The target is a bacterial diaminohydroxyphosphoribosylaminopyrimidine deaminase, or possibly one domain of it.

Target sequence: MNRRIDFMKRAFELAERGRGHTDPNPCVGCVIVKNNKIIGEGWHKKAGGPHAEIEALKAAGKQAKGATMYVTLEPCCHFGKTPPCTDAIIRAGIKHVIAAKIDPNPIVNGKGILILRNAGIRAEIKNCP

Starting minibinder sequence: QSVKELFEEFIKKLKEKYLPNATKKELSADKLFNMVKNGEAIKIIDSGLFLMKKYAGDKAPERYNEFMLGMALFREKIKAEQ

Predicted complex (target, then binder):
Amino acid sequence: MNRRIDFMKRAFELAERGRGHTDPNPCVGCVIVKNNKIIGEGWHKKAGGPHAEIEALKAAGKQAKGATMYVTLEPCCHFGKTPPCTDAIIRAGIKHVIAAKIDPNPIVNGKGILILRNAGIRAEIKNCP
Amino acid sequence: QSVKELFEEFIKKLKEKYLPNATKKELSADKLFNMVKNGEAIKIIDSGLFLMKKYAGDKAPERYNEFMLGMALFREKIKAEQ
């Protein structure tokens, strides 16, 4: 029997660290995994600060190439005050993105997943049990 | 109209509306179409950032978003022809 690390559960635990500080933004957590090990983690610490994906990619560095990203919300494809997370994910060479939830914001709402897939990344929504 | 012809119209409208001063070398429908067809995502991102930084001024983020969404939607149209 394989002992399975629940990387999405860890991402949700990280997301909770932002609670009370991110409004109007949702709490988001992110882990980056390679060879069944977490190589980078992050969460959205406060409104106006970096997104969880950016923090996790920064922590993972060059090791992110070929890795899997678990993120609690669909990555943002919108260039607002900062460049889109989808651009950073693509440049880092992430090969698989598992998001727990599609972003209901109509600016994103499936477009983040679309952009990642069109870049050759396996991108999927897997609701957390 | 073919997907390539629709793409050429999209690039023509994009140039006229947002990038009138971009040269044909800087904004080539043929080169961009091939990047989209081949899934060359980093080249597409670099092209969009270059064009909007050089020509879109304060509107660069908004125009970049429109550029990238267009590229993604045309990638989907090309894949649907498979």

Every structure and outcome here comes from computational prediction, and none has been measured in an assay.

How does the starting design respond to Y64F+N65L? Predicted binding is sharply reduced, and the starting design remains the current lead. In its helix 4, Y64 rests against the target's F79, P84 and D87 and hydrogen-bonds to D87. N65 lies against target H78 and F79, hydrogen-bonding to H78 and the F79 backbone. Neither new side chain can make those bonds, which may explain the loss, though the variant has no reliable pose to inspect.

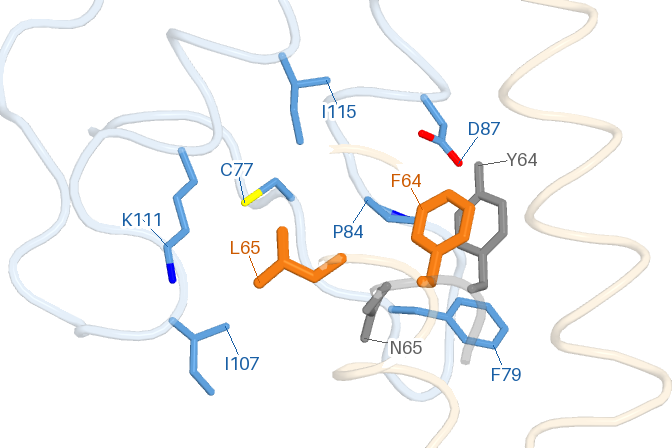
Y64F+N65L near target F79, P84 and D87, with old side chains in gray, new ones in orange and target residues in blue. Dashes in these pictures mark polar contacts in a single prediction; a bond that most other predictions lack is treated as absent in the text.

What happens with I45K+N65H? The pair scores far below the current lead, and its placement on the target is uncertain. Binder I45, in helix 3, normally packs against target D87 and I90. Lysine brings a charge to that partly greasy spot, while histidine may be the wrong shape for the hydrogen bonds of N65. Either swap could be responsible.

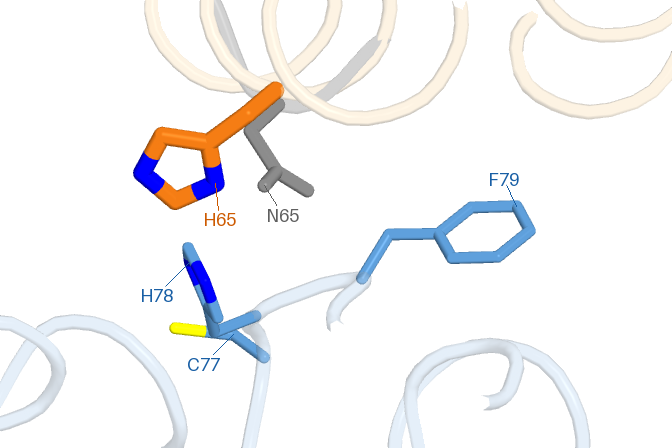
N65H, laid onto the earlier design's pose, beside target C77, H78 and F79.

What does M35L+R63A do? Predicted affinity rises, and this variant becomes the current lead. Binder positions 35, in helix 2, and 63, in helix 4, make no steady contact with the target before or after, so contacts do not explain the gain. Leucine and alanine both suit helices and might steady the binder's fold. Both swaps are carried forward.

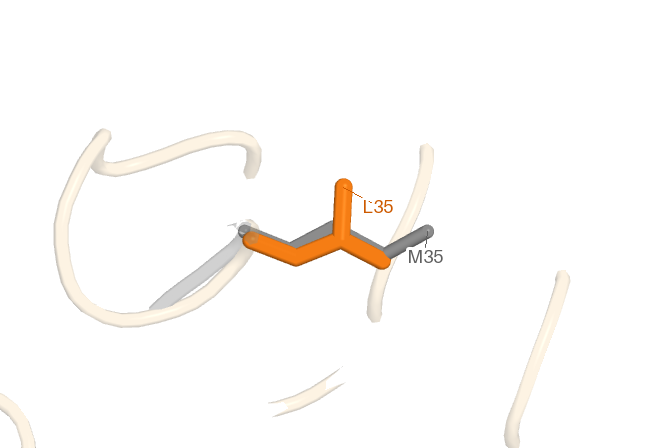
M35L, with no target residue close enough to be drawn.

How does I45M+M52S compare? Predicted binding is essentially unchanged, so the current lead stays. Methionine at binder position 45 keeps the packing on target D87 and I90 and also reaches R91, without evident benefit. Position 52, in the same helix, has no lasting target contact as methionine or serine. A flexible hydrophobic side chain seems an acceptable substitute for I45.

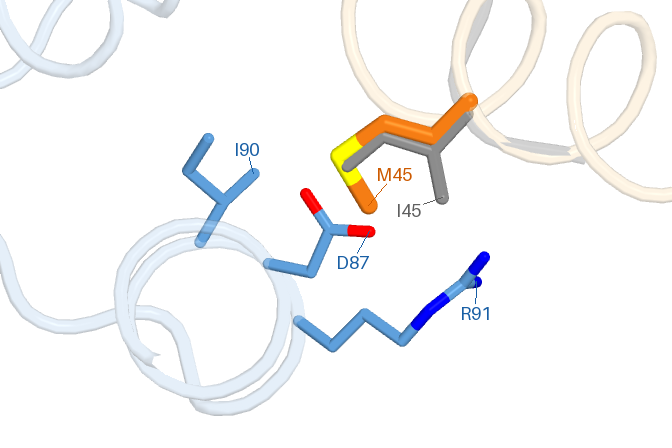
I45M beside target D87, I90 and R91.

What comes of Y64W+R75T? The calculation strongly disfavors it and yields no trustworthy pose. Tryptophan is still aromatic, but it is larger than the binder's Y64 and lacks the hydroxyl suited to bonding with target D87. Farther along helix 4, threonine replaces the long arginine that lies against target N118, and it is a poorer helix former. This step cannot separate the two effects.

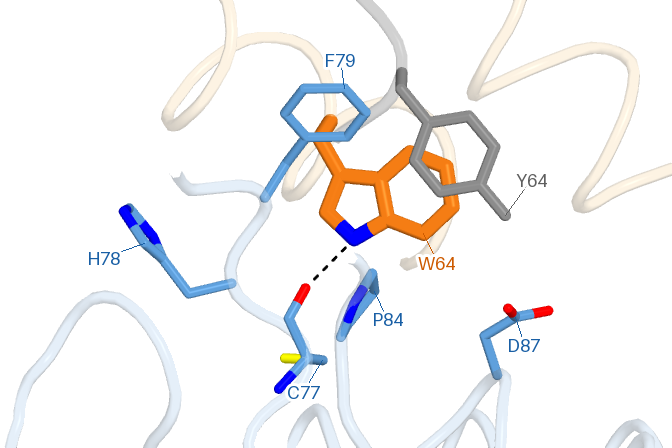
Y64W among target H78, F79, P84 and D87.

Where does F50E+P61G land? It scores about level with the current lead and is not kept. Binder P61, in helix 4, packs against target F79, whereas glycine only grazes that ring. Position 50, in helix 3, makes no steady target contact with either side chain. The proline's packing therefore looks dispensable, unless F50E offsets its loss.

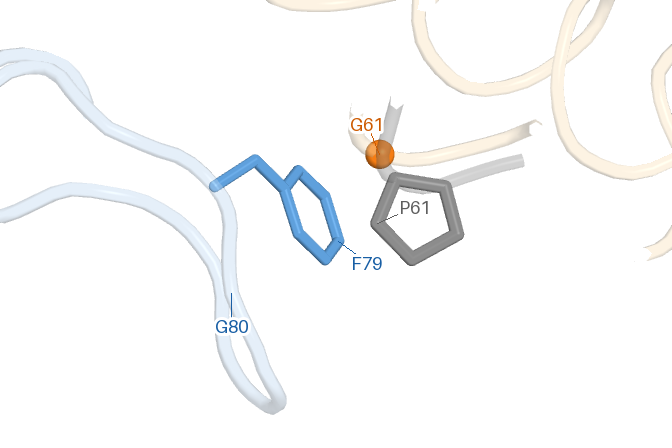
P61G near target F79 and G80.

What is the effect of A41F+E76L? Predicted affinity falls steeply. In binder helix 3, phenylalanine extends the contact of position 41 from target A119 to N118 as well. In helix 4, E76 had packed on target L114 and N118 and hydrogen-bonded to N118, while leucine is left with just a hydrogen bond from its backbone to N118. The lost glutamate contacts are a plausible cause, although the new ring could also contribute.

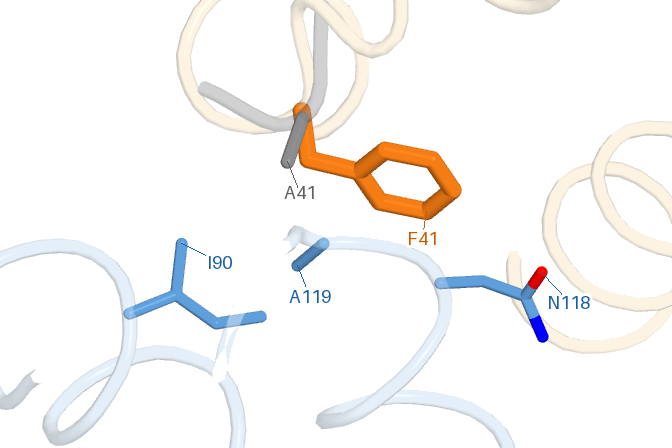
A41F beside target I90, N118 and A119.

What about I45M+P61G, two swaps already seen with other partners? The calculation finds little to choose between this and the current lead, which stays. Binder M45 again touches target D87, I90 and R91, and G61 again barely reaches target F79. Since each swap has now appeared in two neutral pairs, it seems likelier that both are tolerated than that their effects cancel.

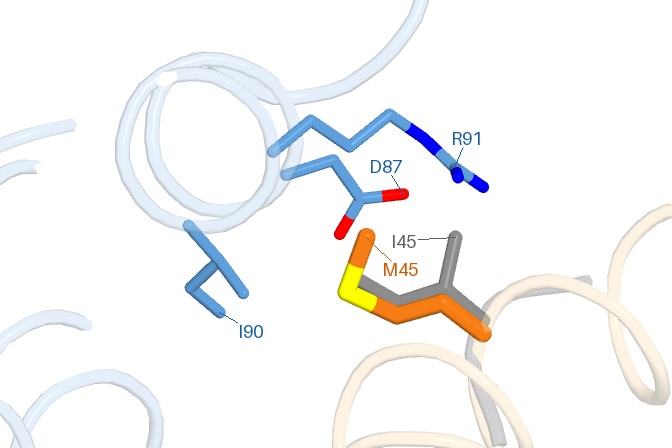
I45M with target D87, I90 and R91.

How does I42E+Y64M fare? It is computed to be highly unfavorable. Binder I42, in helix 3, only brushed target I90 and R91, and glutamate packs against R91 without forming a salt bridge. M64 still touches target F79 but gives up P84 and D87, including the hydrogen bond.

Elsewhere, binder P61 leaves F79, M68 moves onto it, and R75 gains a hydrogen bond to the target's N118 backbone. These gains evidently do not compensate. Every pair that replaces Y64 has done badly, suggesting that its ring and hydroxyl matter together, though it is never swapped alone.

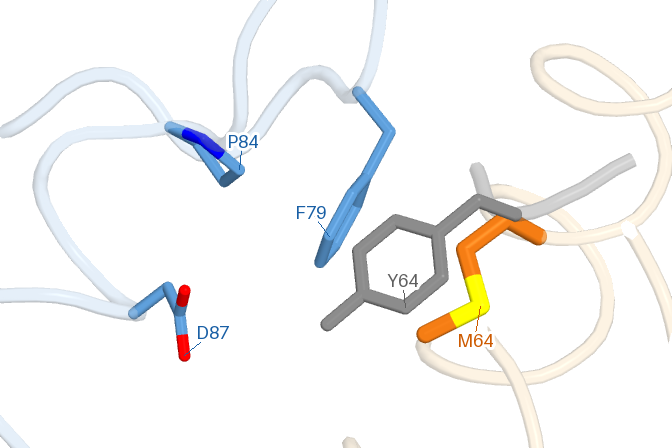
Y64M near target F79, P84 and D87.

What follows from A41W+N65T? Predicted binding holds roughly steady, and the current lead is retained. Binder T65 loses the hydrogen bond to target H78 and the packing on H78 and F79, but preserves the bond to the F79 backbone. W41 covers target N118 and A119 and hydrogen-bonds to the N118 backbone. Binder I42 also settles against target I90 and R91, and L69 against I115, while E76 leaves L114.

Gains around the tryptophan may balance losses at the threonine. Position 41 can evidently hold a large ring, which shifts suspicion for the A41F+E76L result toward E76L.

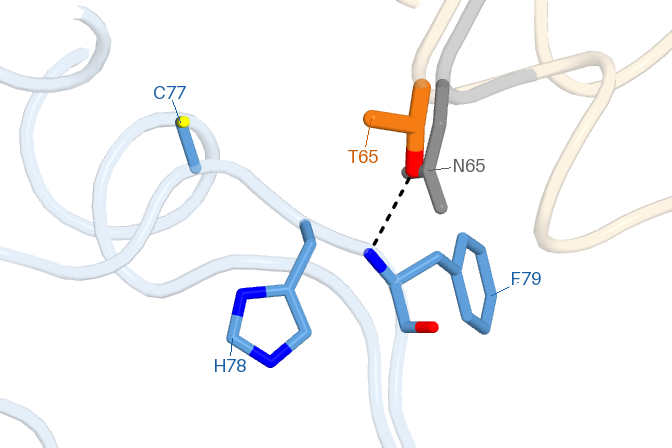
N65T beside target C77, H78 and F79.

How is A41L+N65A judged? It scores far below the current lead, with no dependable pose. Leucine enlarges the binder side chain facing target A119, but even tryptophan fits there, so size alone is an unlikely cause. Alanine at binder position 65 has no polar group to bond with the target's F79 backbone, as both asparagine and threonine do. Losing that bond is a reasonable but unproven explanation.

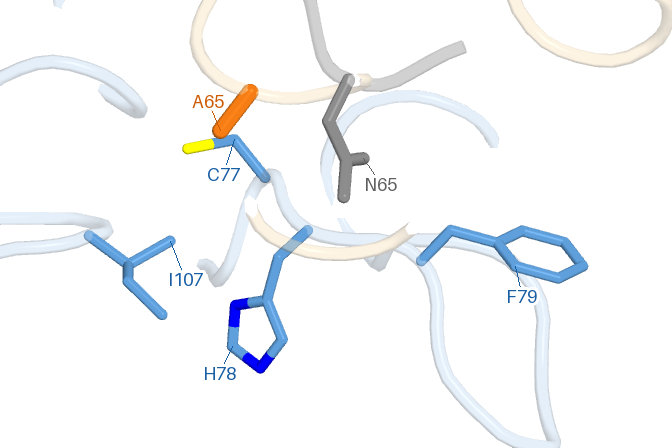
N65A near target H78, F79 and I107.

What does the calculation make of A41S+R75T? Predicted binding is reduced, though less severely than in the previous step. Binder S41 still packs on target A119 and T75 on N118, so the contacts offer no clear reason. Serine puts a hydroxyl beside a nonpolar methyl group, and both new residues favor helices less than those they replace. Either could carry a cost.

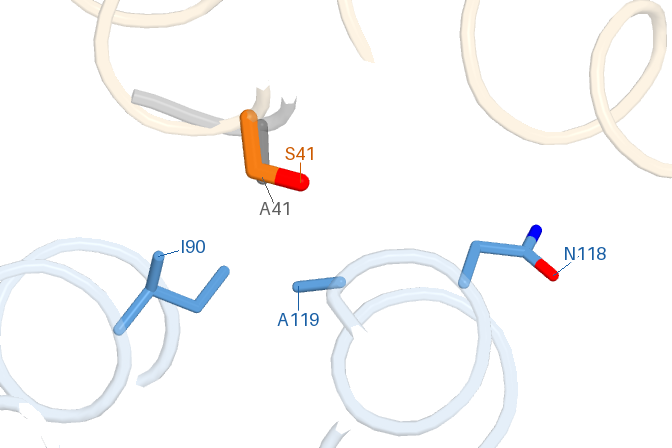
A41S near target I90, N118 and A119.

What results from A41N+P61R? This pair is heavily disfavored by the calculation, and the binder cannot be placed with confidence. Asparagine sets a polar amide opposite target A119, while arginine brings a long, charged side chain to where binder P61 met target F79. Position 41 has now been small and polar in two unfavorable pairs, hinting that it prefers a less polar surface, but P61R may share the blame.

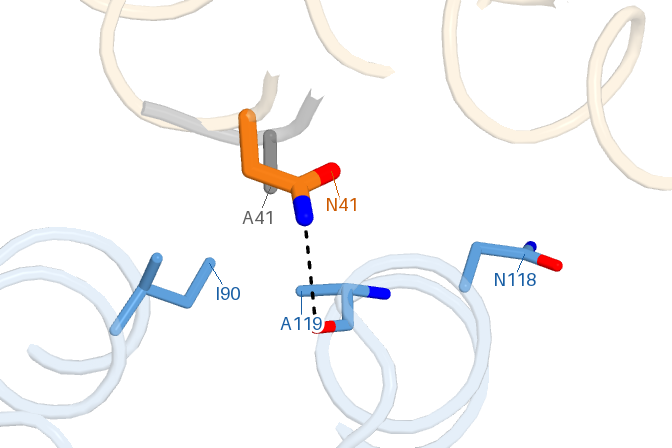
A41N with target I90, N118 and A119.

How do things change with F33Y+K79L? Predicted binding is improved, and the variant takes over as the current lead, carrying both swaps forward. Binder position 33, in helix 2, has no steady target contact as phenylalanine or tyrosine. The binder's K79, in helix 4, only skimmed target N118, and leucine makes no lasting contact. The gain is not explained by these contacts and may reflect better packing within the binder.

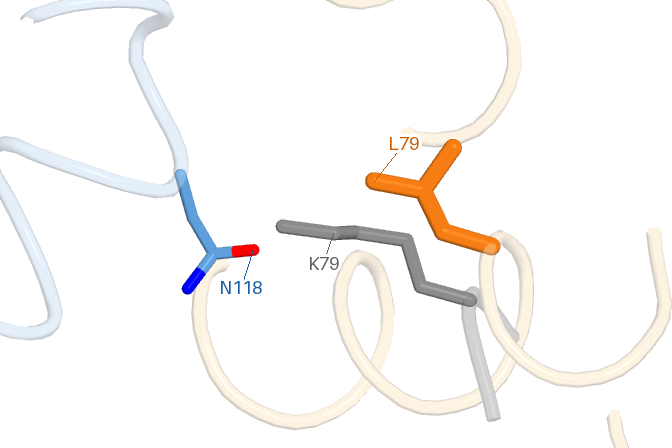
Binder K79L near target N118.

What does L14F+P61K do to the current lead? Predicted affinity is about the same, so neither swap is adopted. Binder position 14, in helix 1, stays clear of steady target contact. K61 keeps the packing on target F79 and adds a hydrogen bond to the G80 backbone, while binder L49 loses a contact it has with F79 in the current lead. The exchange may simply even out. It also suggests that positive charge at position 61 is not, by itself, what hurt A41N+P61R.

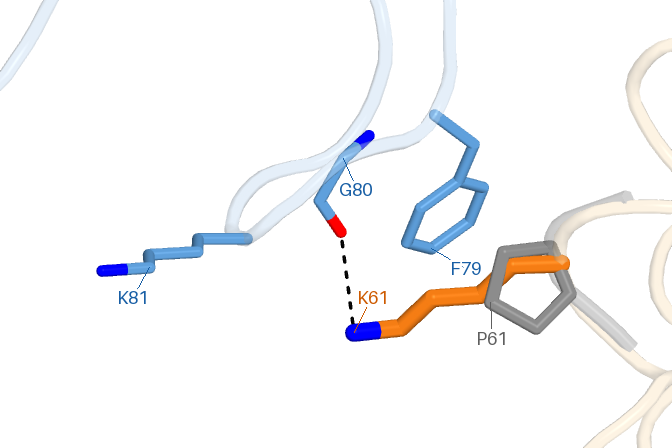
P61K beside target F79, G80 and K81.

What is the verdict on D46E+E76K? Predicted affinity drops a long way. In binder helix 3, glutamate preserves the salt bridge that D46 makes with target R91. K76, however, hardly touches target L114 and N118, where E76 packed on L114 and bonded to N118 through its own backbone. Binder M52 also replaces L49 against target F79. The weakened contacts at position 76 echo E76L and make E76K the likelier cause, although the longer acid at 46 cannot be cleared.

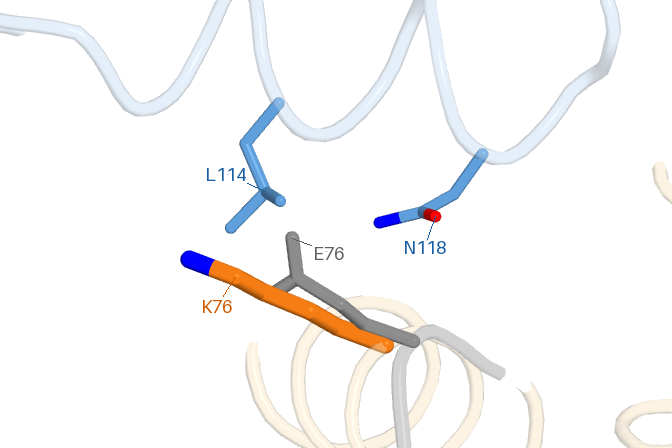
E76K near target L114 and N118.

The best design overall carries F33Y+M35L+R63A+K79L. It scores far above the start and has a confidently predicted interface, although none of its swapped residues steadily touches the target.

Final sequence: QSVKELFEEFIKKLKEKYLPNATKKELSADKLYNLVKNGEAIKIIDSGLFLMKKYAGDKAPEAYNEFMLGMALFREKILAEQ

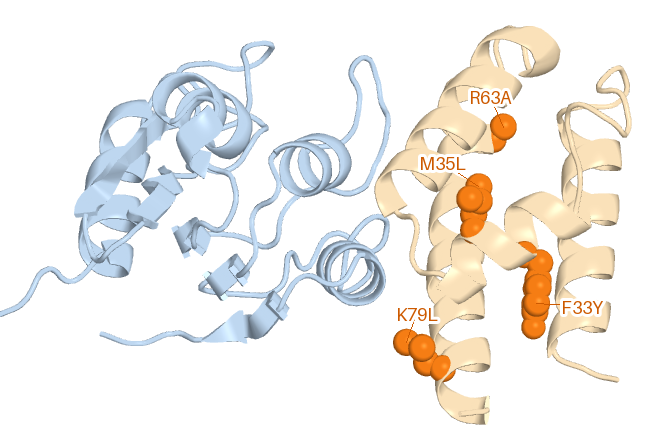
The whole final complex, with the target in pale blue, the binder in pale orange and side chains that differ from the start as orange spheres.

For this target, the predictions favor a binder that holds both the loop around H78 and F79 and the neighboring helices. At the loop, they favor tyrosine at binder position 64, packing on target F79 and P84 and hydrogen-bonding to D87. Position 65 appears to need a compact polar side chain that reaches the F79 backbone: asparagine, or threonine when paired with W41. Binder L49 and P61 add packing on F79, and position 61 also tolerates glycine or lysine.

Along the target's helices, the favored design has isoleucine or methionine at binder position 45 against I90, D46 paired with R91, and alanine at 41 against A119. Binder L69 meets target K111, A72 covers L114, I115 and N118, and L73 adds to L114. R75 and E76 are best kept beside N118.

The predictions argue against replacing Y64 or E76, against leucine, alanine or histidine at 65, and more tentatively against serine or asparagine at 41 and threonine at 75. All of these warnings rest on paired swaps. Extra contacts alone bring no computed gain here, and the favored changes leave the contacting side chains in place while adjusting the helices that carry them.